Engineer: What surface of the target does this binder cover?

Analyst: A mostly helical, largely hydrophobic patch, bordered by arginines, on a DUF2867 domain-containing protein from Actinomycetes. Every structure and every verdict on binding here is computed rather than measured.

Engineer: The target sequence is: MSAPAFVDEHRRVVAAPRGRVWEALHEYGGVLARDRDGLLFRLLGTEPHAGFAVSAAVPGERLVLQGRHRFSRYRLVFALSDAPGGTEVAARTYADFPGPQGFVYRTLVVGSRGHAVAVRGMLRSIDRASR

The starting design, an 83-residue, three-helix minibinder, is: SILKIFIIIIKILIKELEKALDDMDEDDEDYEDLKNVIAQYRFVLKKLKVIEKTSSSGSGSSSPEIAQLVVSIMQLVMQFYND

In silico complex, binder last:
């Protein structure tokens, strides 16, 4: 299986030490990976059911979440680095959208900026939890 | 059908995004972006429902439905980026 293609990246500087930001990020990843049930996830056919599984956790550095469903195979990488004012959190999205149906799904979610709003919301949640 | 699945997905997304908007301060930096996403999804939903009605009399080919869906989504994306 080839790695999914790069989609986009969003960044936020969090006014907190890297260790505190890591703890918030790691806990947030656990929330995303928590078993959830819902019509949307069943319609998409998410695997795992929660939509994400933690595939790597490097303390203070990186958290990798991944999953797949009917229209997409995806990976979300959160990377931490030092920055003026605190810690920068970069959320990188990689995904494949196979076939015409995948193309439609990509256009709907990524092209409309729905994905961007969601990821920026995740970064805001991590920021709040760090402070 | 795949068209029906996308219609249901968009309906659920609109519902969830509207709940998020209701919980968001109007001066939040993403407030207007979220409103625009909801408006775009409502526009797409309207277009998909028209496609569903016009294709329900034909049984068989899903290629025209997918092509119309692709064109509708591309028009939405172009409108979004021209703003």
């Amino acid at each position: 299986m080839s790695a999914p293609a790069f989609v986009d990246e969003h960044r936020r500087v969090v006014a907190a030490p890297r260790g505190r930001v890591w703890e918030a990020l790691h806990e947030y990843g656990g929330v995303l990976a928590r078993d959830r049930d819902g019509l949307l996830f069943r319609l998409l056919g998410t695997e795992p059911h929660a939509g994400f599984a933690v595939s790597a956790a490097v303390p203070g550095e990186r958290l990798v979440l991944q999953g797949r469903h009917r229209f997409s195979r995806y990976r979300l990488v959160f990377a931490l680095s030092d920055a003026p004012g605190g810690t920068e959190v970069a959320a990188r999205t990689y995904a494949d959208f196979p076939g015409p149906q995948g193309f439609v799904y990509r256009t709907l979610v990524v092209g409309s900026r729905g994905h961007a709003v969601a990821v920026r919301g995740m970064l805001r949640s991590i920021d709040r939890a760090s402070r | 059908s795949i068209l029906k699945i996308f219609i249901i997905i968009i309906k659920i997304l609109i519902k969830e995004l509207e709940k998020a908007l209701d919980d968001m301060d109007e001066d939040d930096e993403d407030y207007e972006d979220l409103k625009n996403v909801i408006a775009q999804y409502r526009f797409v939903l309207k277009k998909l429902k028209v496609i569903e009605k016009t294709s329900s009399s034909g049984s068989g080919s899903s290629s025209p439905e997918i092509a119309q869906l692709v064109v509708s989504i591309m028009q939405l994306v172009m409108q979004f980026y021209n703003d």

Each step builds on the working design, the best so far. Does binding go down after Phe6Met/Ile73Asn?

Analyst: Yes, predicted binding falls. The binder's Phe6, in helix 1, nestles among target Phe71, Val104 and Tyr105, while its Ile73, in helix 3, meets target Thr107. The variant cannot be placed reliably, and losing either the ring or the hydrophobic isoleucine could be responsible.

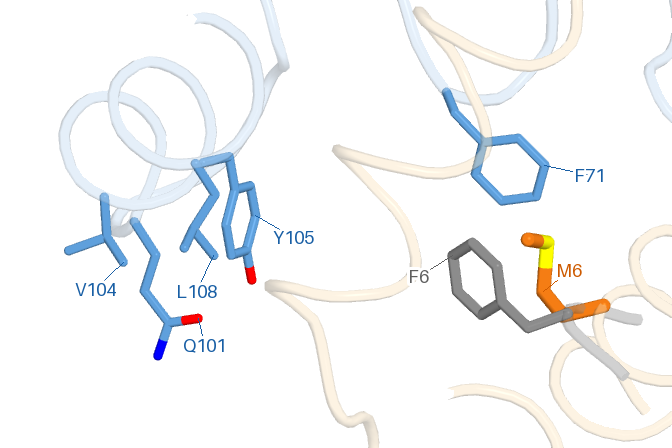
Phe6Met, old side chain gray and new orange, with target Phe71, Val104 and Tyr105 in blue. In every panel, a dashed line is a polar contact in that particular model; the text goes by what most predictions agree on, which may be fewer bonds.

Engineer: Is Tyr41Leu/Val77Phe/Phe80Val better or worse than the working design?

Analyst: Predicted to be worse, with no dependable pose. In helix 2, the binder's Tyr41 hydrogen-bonds to target Ser112 and the Leu108 backbone, which a leucine side chain cannot do. Its Val77 and Phe80 also contact target Thr107 and Ser112 respectively, so the cause is unresolved.

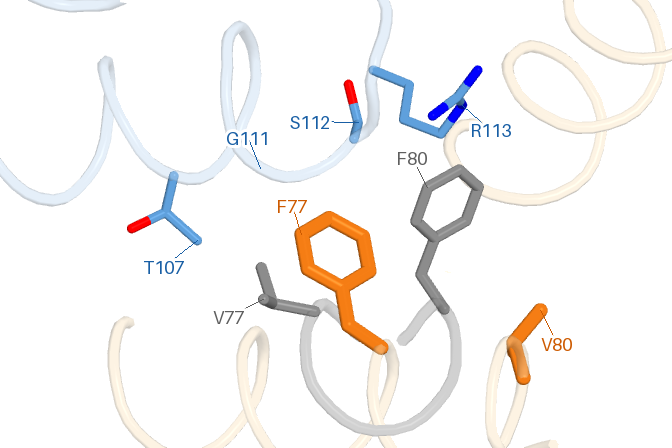
Val77Phe/Phe80Val with target Thr107, Gly111, Ser112 and Arg113.

Engineer: Would you expect Phe6Ala to destabilise the complex?

Analyst: Yes, the predicted loss is large. No trustworthy pose emerges, but a methyl group presumably leaves a cavity where the ring meets target Phe71, Val104 and Tyr105.

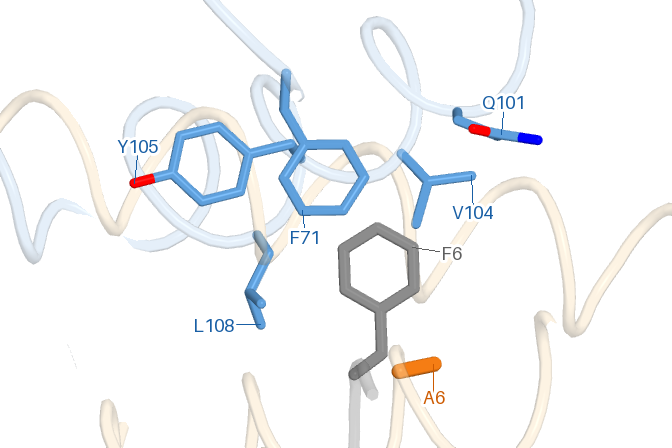
Phe6Ala, laid onto the earlier design's pose, with target Phe71, Val104 and Tyr105.

Engineer: Is binding lost with Asp33Asn?

Analyst: No, predicted binding is about preserved. The helix 2 aspartate forms salt bridges with target Arg113 and Arg120, whereas neutral asparagine only grazes target Val117 and Arg120. Those bridges seem dispensable, perhaps because water competes for the charges. Asp33 stays.

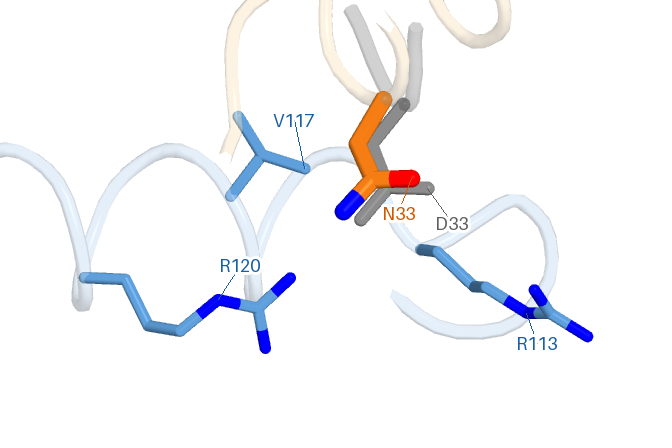
Asp33Asn with target Arg113, Val117 and Arg120.

Engineer: How does Phe6Ile affect recognition of the target?

Analyst: Predicted recognition suffers, and the binder's placement becomes uncertain. Isoleucine is hydrophobic but smaller and branched, so the pocket at target Phe71 and Tyr105 probably prefers a broad, flat ring.

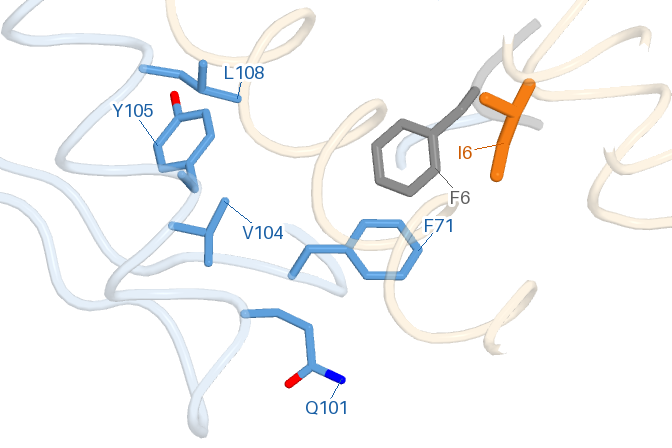
Phe6Ile with target Phe71, Val104 and Tyr105.

Engineer: Imagine the working design with Asp28Gly/Asp30Asn/Leu34Phe. How would its affinity compare?

Analyst: Expected affinity is lower, with no reliable pose. The binder's Asp30, in helix 2, pairs with target Arg120 and Arg124, while its Asp28 and Leu34 make only glancing contact. Lost charge may matter, as may a looser loop or added bulk. The starting design still stands.

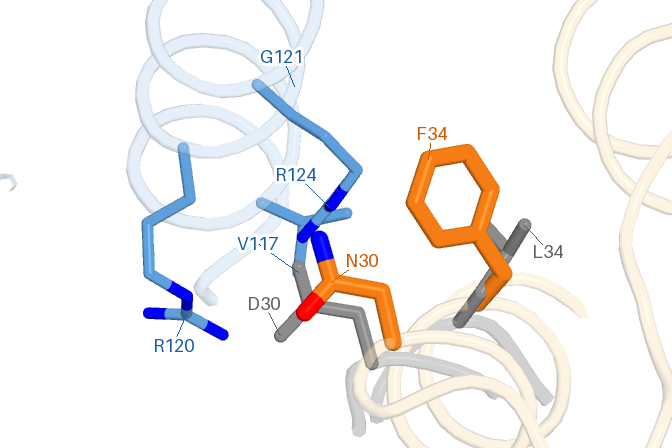
Asp30Asn/Leu34Phe with target Val117, Arg120 and Arg124.

Engineer: Does binding go down after Pro64Glu?

Analyst: No, predicted binding rises, and the change is kept. Neither residue at this helix 3 position holds a target contact, but the binder's Gln40 and Ile66 gain contacts with target Ser112 and Gln101 respectively. Replacing rigid proline may let the helices settle differently.

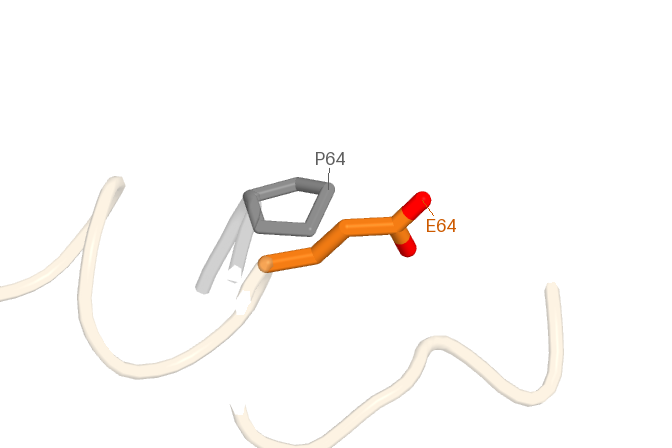
Pro64Glu, with no target residue close enough to draw.

Engineer: Tell me whether Ile66Leu binds better or worse.

Analyst: Neither; modelled binding is about equal, so Ile66 stays. Both isomers rest against target Pro100 and Gln101, suggesting tolerance of either shape. A new contact between binder Val44 and target Leu108 brings no evident benefit.

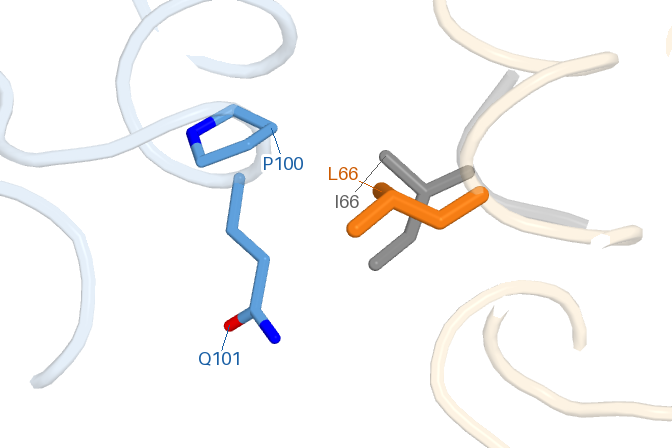
Ile66Leu with target Pro100 and Gln101.

Engineer: Would Ile8Leu/Val70Gly destabilise the complex?

Analyst: No, it is predicted to be stabilised, and both changes carry forward. Binder position 8 keeps its contact with target Leu43, while position 70 largely gives up target Phe103 and Val104. The binder's Ile9 shifts from target Leu40 toward Phe71. Less bulk might let the binder reseat, but the contacts don't clearly explain the gain.

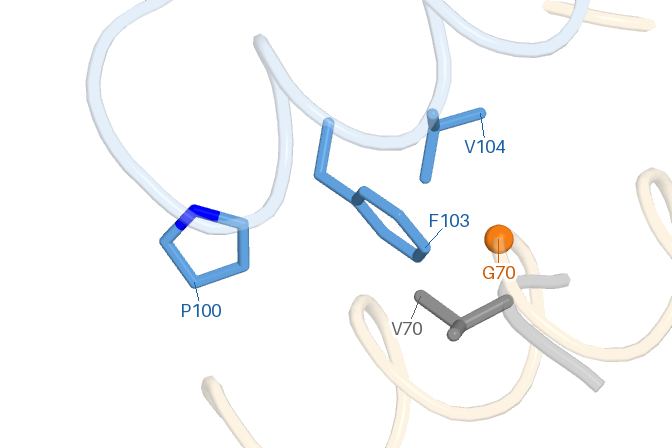
Val70Gly with target Pro100, Phe103 and Val104.

Engineer: Is binding lost with Leu13Phe/Val77Phe/Tyr81Gln?

Analyst: No, a gain is predicted, and all three are kept. In helix 1, Phe13 presses against target Leu40, Tyr105 and Val109, where leucine hardly reaches the surface. In helix 3, Phe77 extends valine's contact with target Ser112 to Thr107, Leu108 and Gly111. Gln81 replaces tyrosine's faint contacts with a hydrogen bond to the target's Gly111 backbone. Fuller packing and that bond plausibly help, though no change can be credited alone.

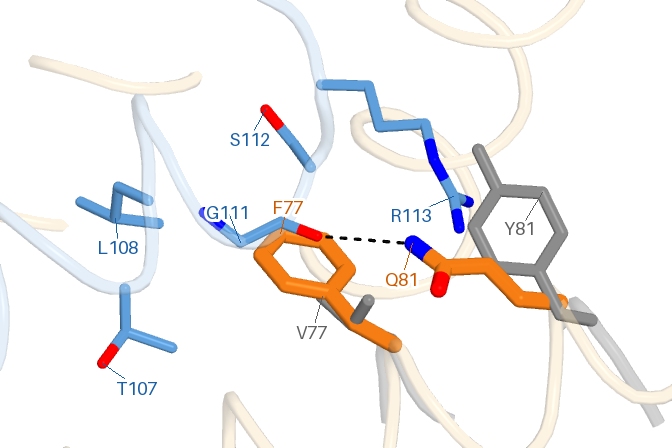
Val77Phe/Tyr81Gln with target Thr107, Leu108, Gly111 and Ser112.

Engineer: What does Phe13Trp do to recognition?

Analyst: Predicted recognition is essentially the same, so Phe13 stays. Tryptophan keeps the same partners and adds target Leu108, while binder Ile9 trades target Phe71 for Leu40. The site apparently accommodates a larger ring without rewarding it.

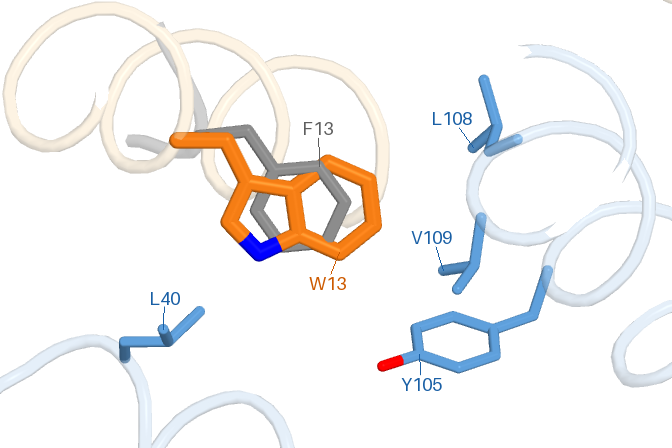
Phe13Trp with target Leu40, Tyr105, Leu108 and Val109.

Engineer: Imagine a version differing only by Phe13Pro/Val71Leu. How does affinity compare?

Analyst: Computed affinity is lower. Proline only brushes target Leu40, loses Tyr105 and Val109, and may distort helix 1, whose other contacts rearrange. Binder position 71 touches target Phe103 either way, so proline is the likelier cause, though it isn't isolated.

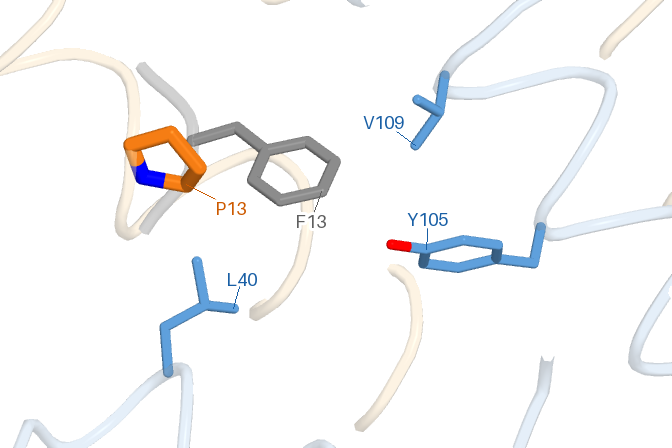
Phe13Pro with target Leu40, Tyr105 and Val109.

Engineer: Does binding go down after Gln81Glu?

Analyst: Yes, predicted binding drops. The hydrogen bond to the target's Gly111 backbone disappears, as does the one from binder Gln40 to the target's Ser112 backbone. Glutamine's amide can donate a hydrogen bond to a backbone carbonyl and charged glutamate cannot, which probably explains the loss.

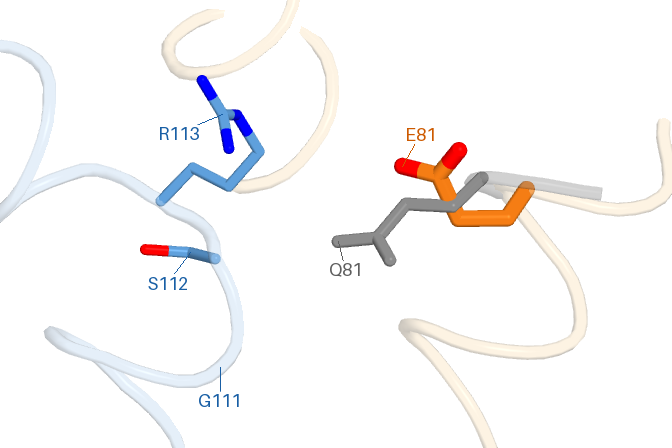
Gln81Glu with target Gly111, Ser112 and Arg113.

Engineer: Does Ile5Phe/Tyr41Ile leave binding better or worse?

Analyst: Far worse, by prediction. The binder's Phe5 reaches target Arg70 and Phe71, where isoleucine makes little contact. Its Ile41 still touches target Ser112 but loses both of tyrosine's hydrogen bonds, and helix 1 loses contacts with target Leu40 and Leu43. Both variants lacking Tyr41 fare worse, suggesting its hydroxyl matters, though each carries other changes.

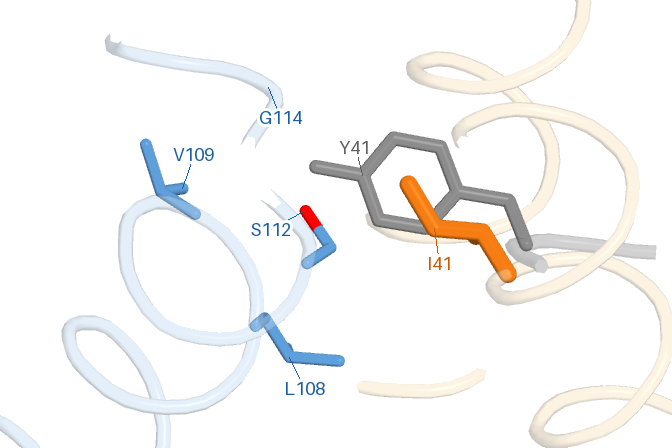
Tyr41Ile with target Leu108, Val109, Ser112 and Gly114.

Engineer: Would you expect Ser56Pro to destabilise the complex?

Analyst: No, the modelled complex is more stable, and Pro56 joins the working design. Neither residue holds a target contact, though binder Asp33 gains a salt bridge with target Arg113. Proline may stiffen this serine- and glycine-rich loop, but the contacts leave the reason open.

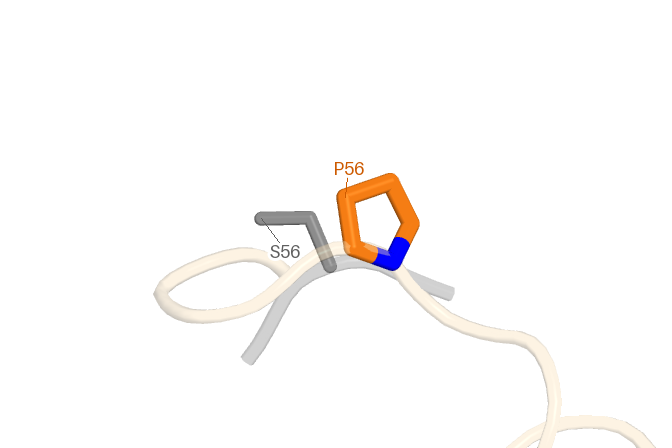
Ser56Pro, with no target residue close enough to draw.

Engineer: Is binding lost with Ala20Phe/Ser63Asp/Ala67Met?

Analyst: No, predicted binding is roughly preserved, and the working design stays as it is. In helix 3, Asp63 firms up a faint contact with target Pro100, and Met67 does so with target Pro100 and Phe103. Binder position 20 remains without a steady partner. Extra contact at this edge seems to add little.

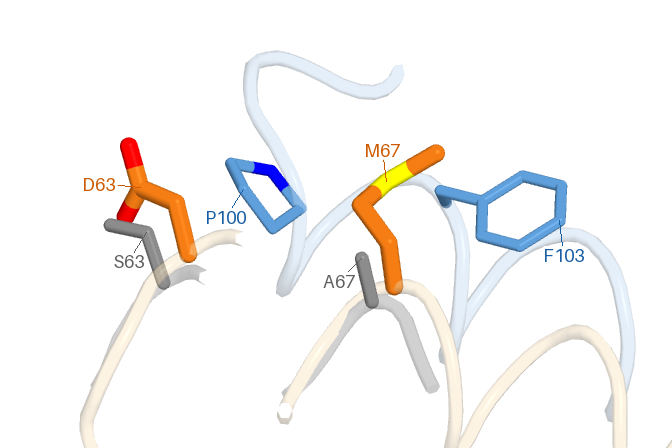
Ser63Asp/Ala67Met with target Pro100 and Phe103.

Engineer: How does Phe13Ala/Ser63Ala affect recognition?

Analyst: Recognition is predicted to suffer. Ala13 loses the ring's contacts with target Leu40, Tyr105 and Val109, and binder Val37 loses target Arg113. Binder position 63 skims target Pro100 either way, so the missing ring is the more plausible cause.

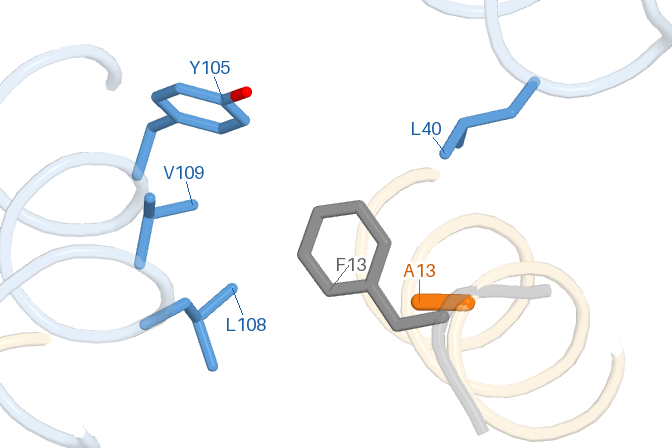
Phe13Ala with target Leu40, Tyr105 and Val109.

Engineer: Which design comes out best overall?

Analyst: The one carrying Ile8Leu/Leu13Phe/Ser56Pro/Pro64Glu/Val70Gly/Val77Phe/Tyr81Gln. Its predicted binding is far better than the starting design's, and its interface is modelled with confidence. Its sequence is: SILKIFILIIKIFIKELEKALDDMDEDDEDYEDLKNVIAQYRFVLKKLKVIEKTSPSGSGSSSEEIAQLGVSIMQLFMQFQND

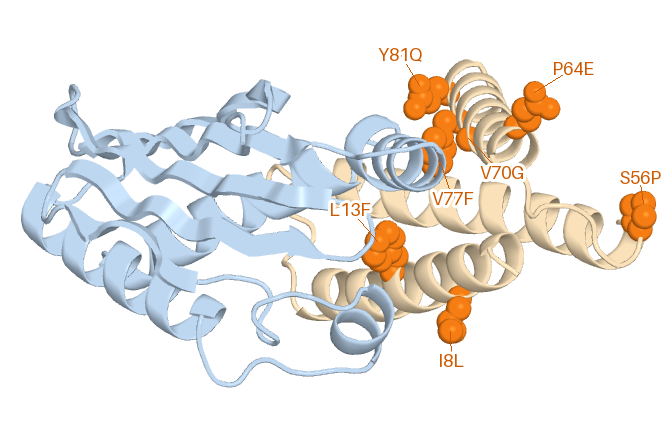
The final complex, target pale blue and binder pale orange, with side chains that differ from the start as orange spheres.

Engineer: What does this target want from a binder?

Analyst: The predictions favor two aromatic anchors on helix 1. Position 6 wants phenylalanine against target Phe71, Val104, Tyr105 and Leu108, and position 13 takes phenylalanine or tryptophan against target Leu40, Tyr105 and Val109. Aliphatic neighbours cover the target's leucines from Leu39 to Leu44.

Around target Leu108, Gly111 and Ser112, they favor the binder's Tyr41 and Gln81 as hydrogen-bond donors, with Phe77 alongside, although its separate contribution is unknown. Acidic binder residues at 28, 29, 30 and 33 face the target's arginines, and Asp33 alone can be neutralised at little predicted cost. Away from the interface, the binder's Pro56 and Glu64 are each favored.

The predictions argue against smaller, non-aromatic side chains at binder position 6 and glutamate at 81. Less certainly, since those changes come in groups, they also argue against alanine or proline at 13, aliphatic residues at 41, and removing the charges at 28 and 30 together.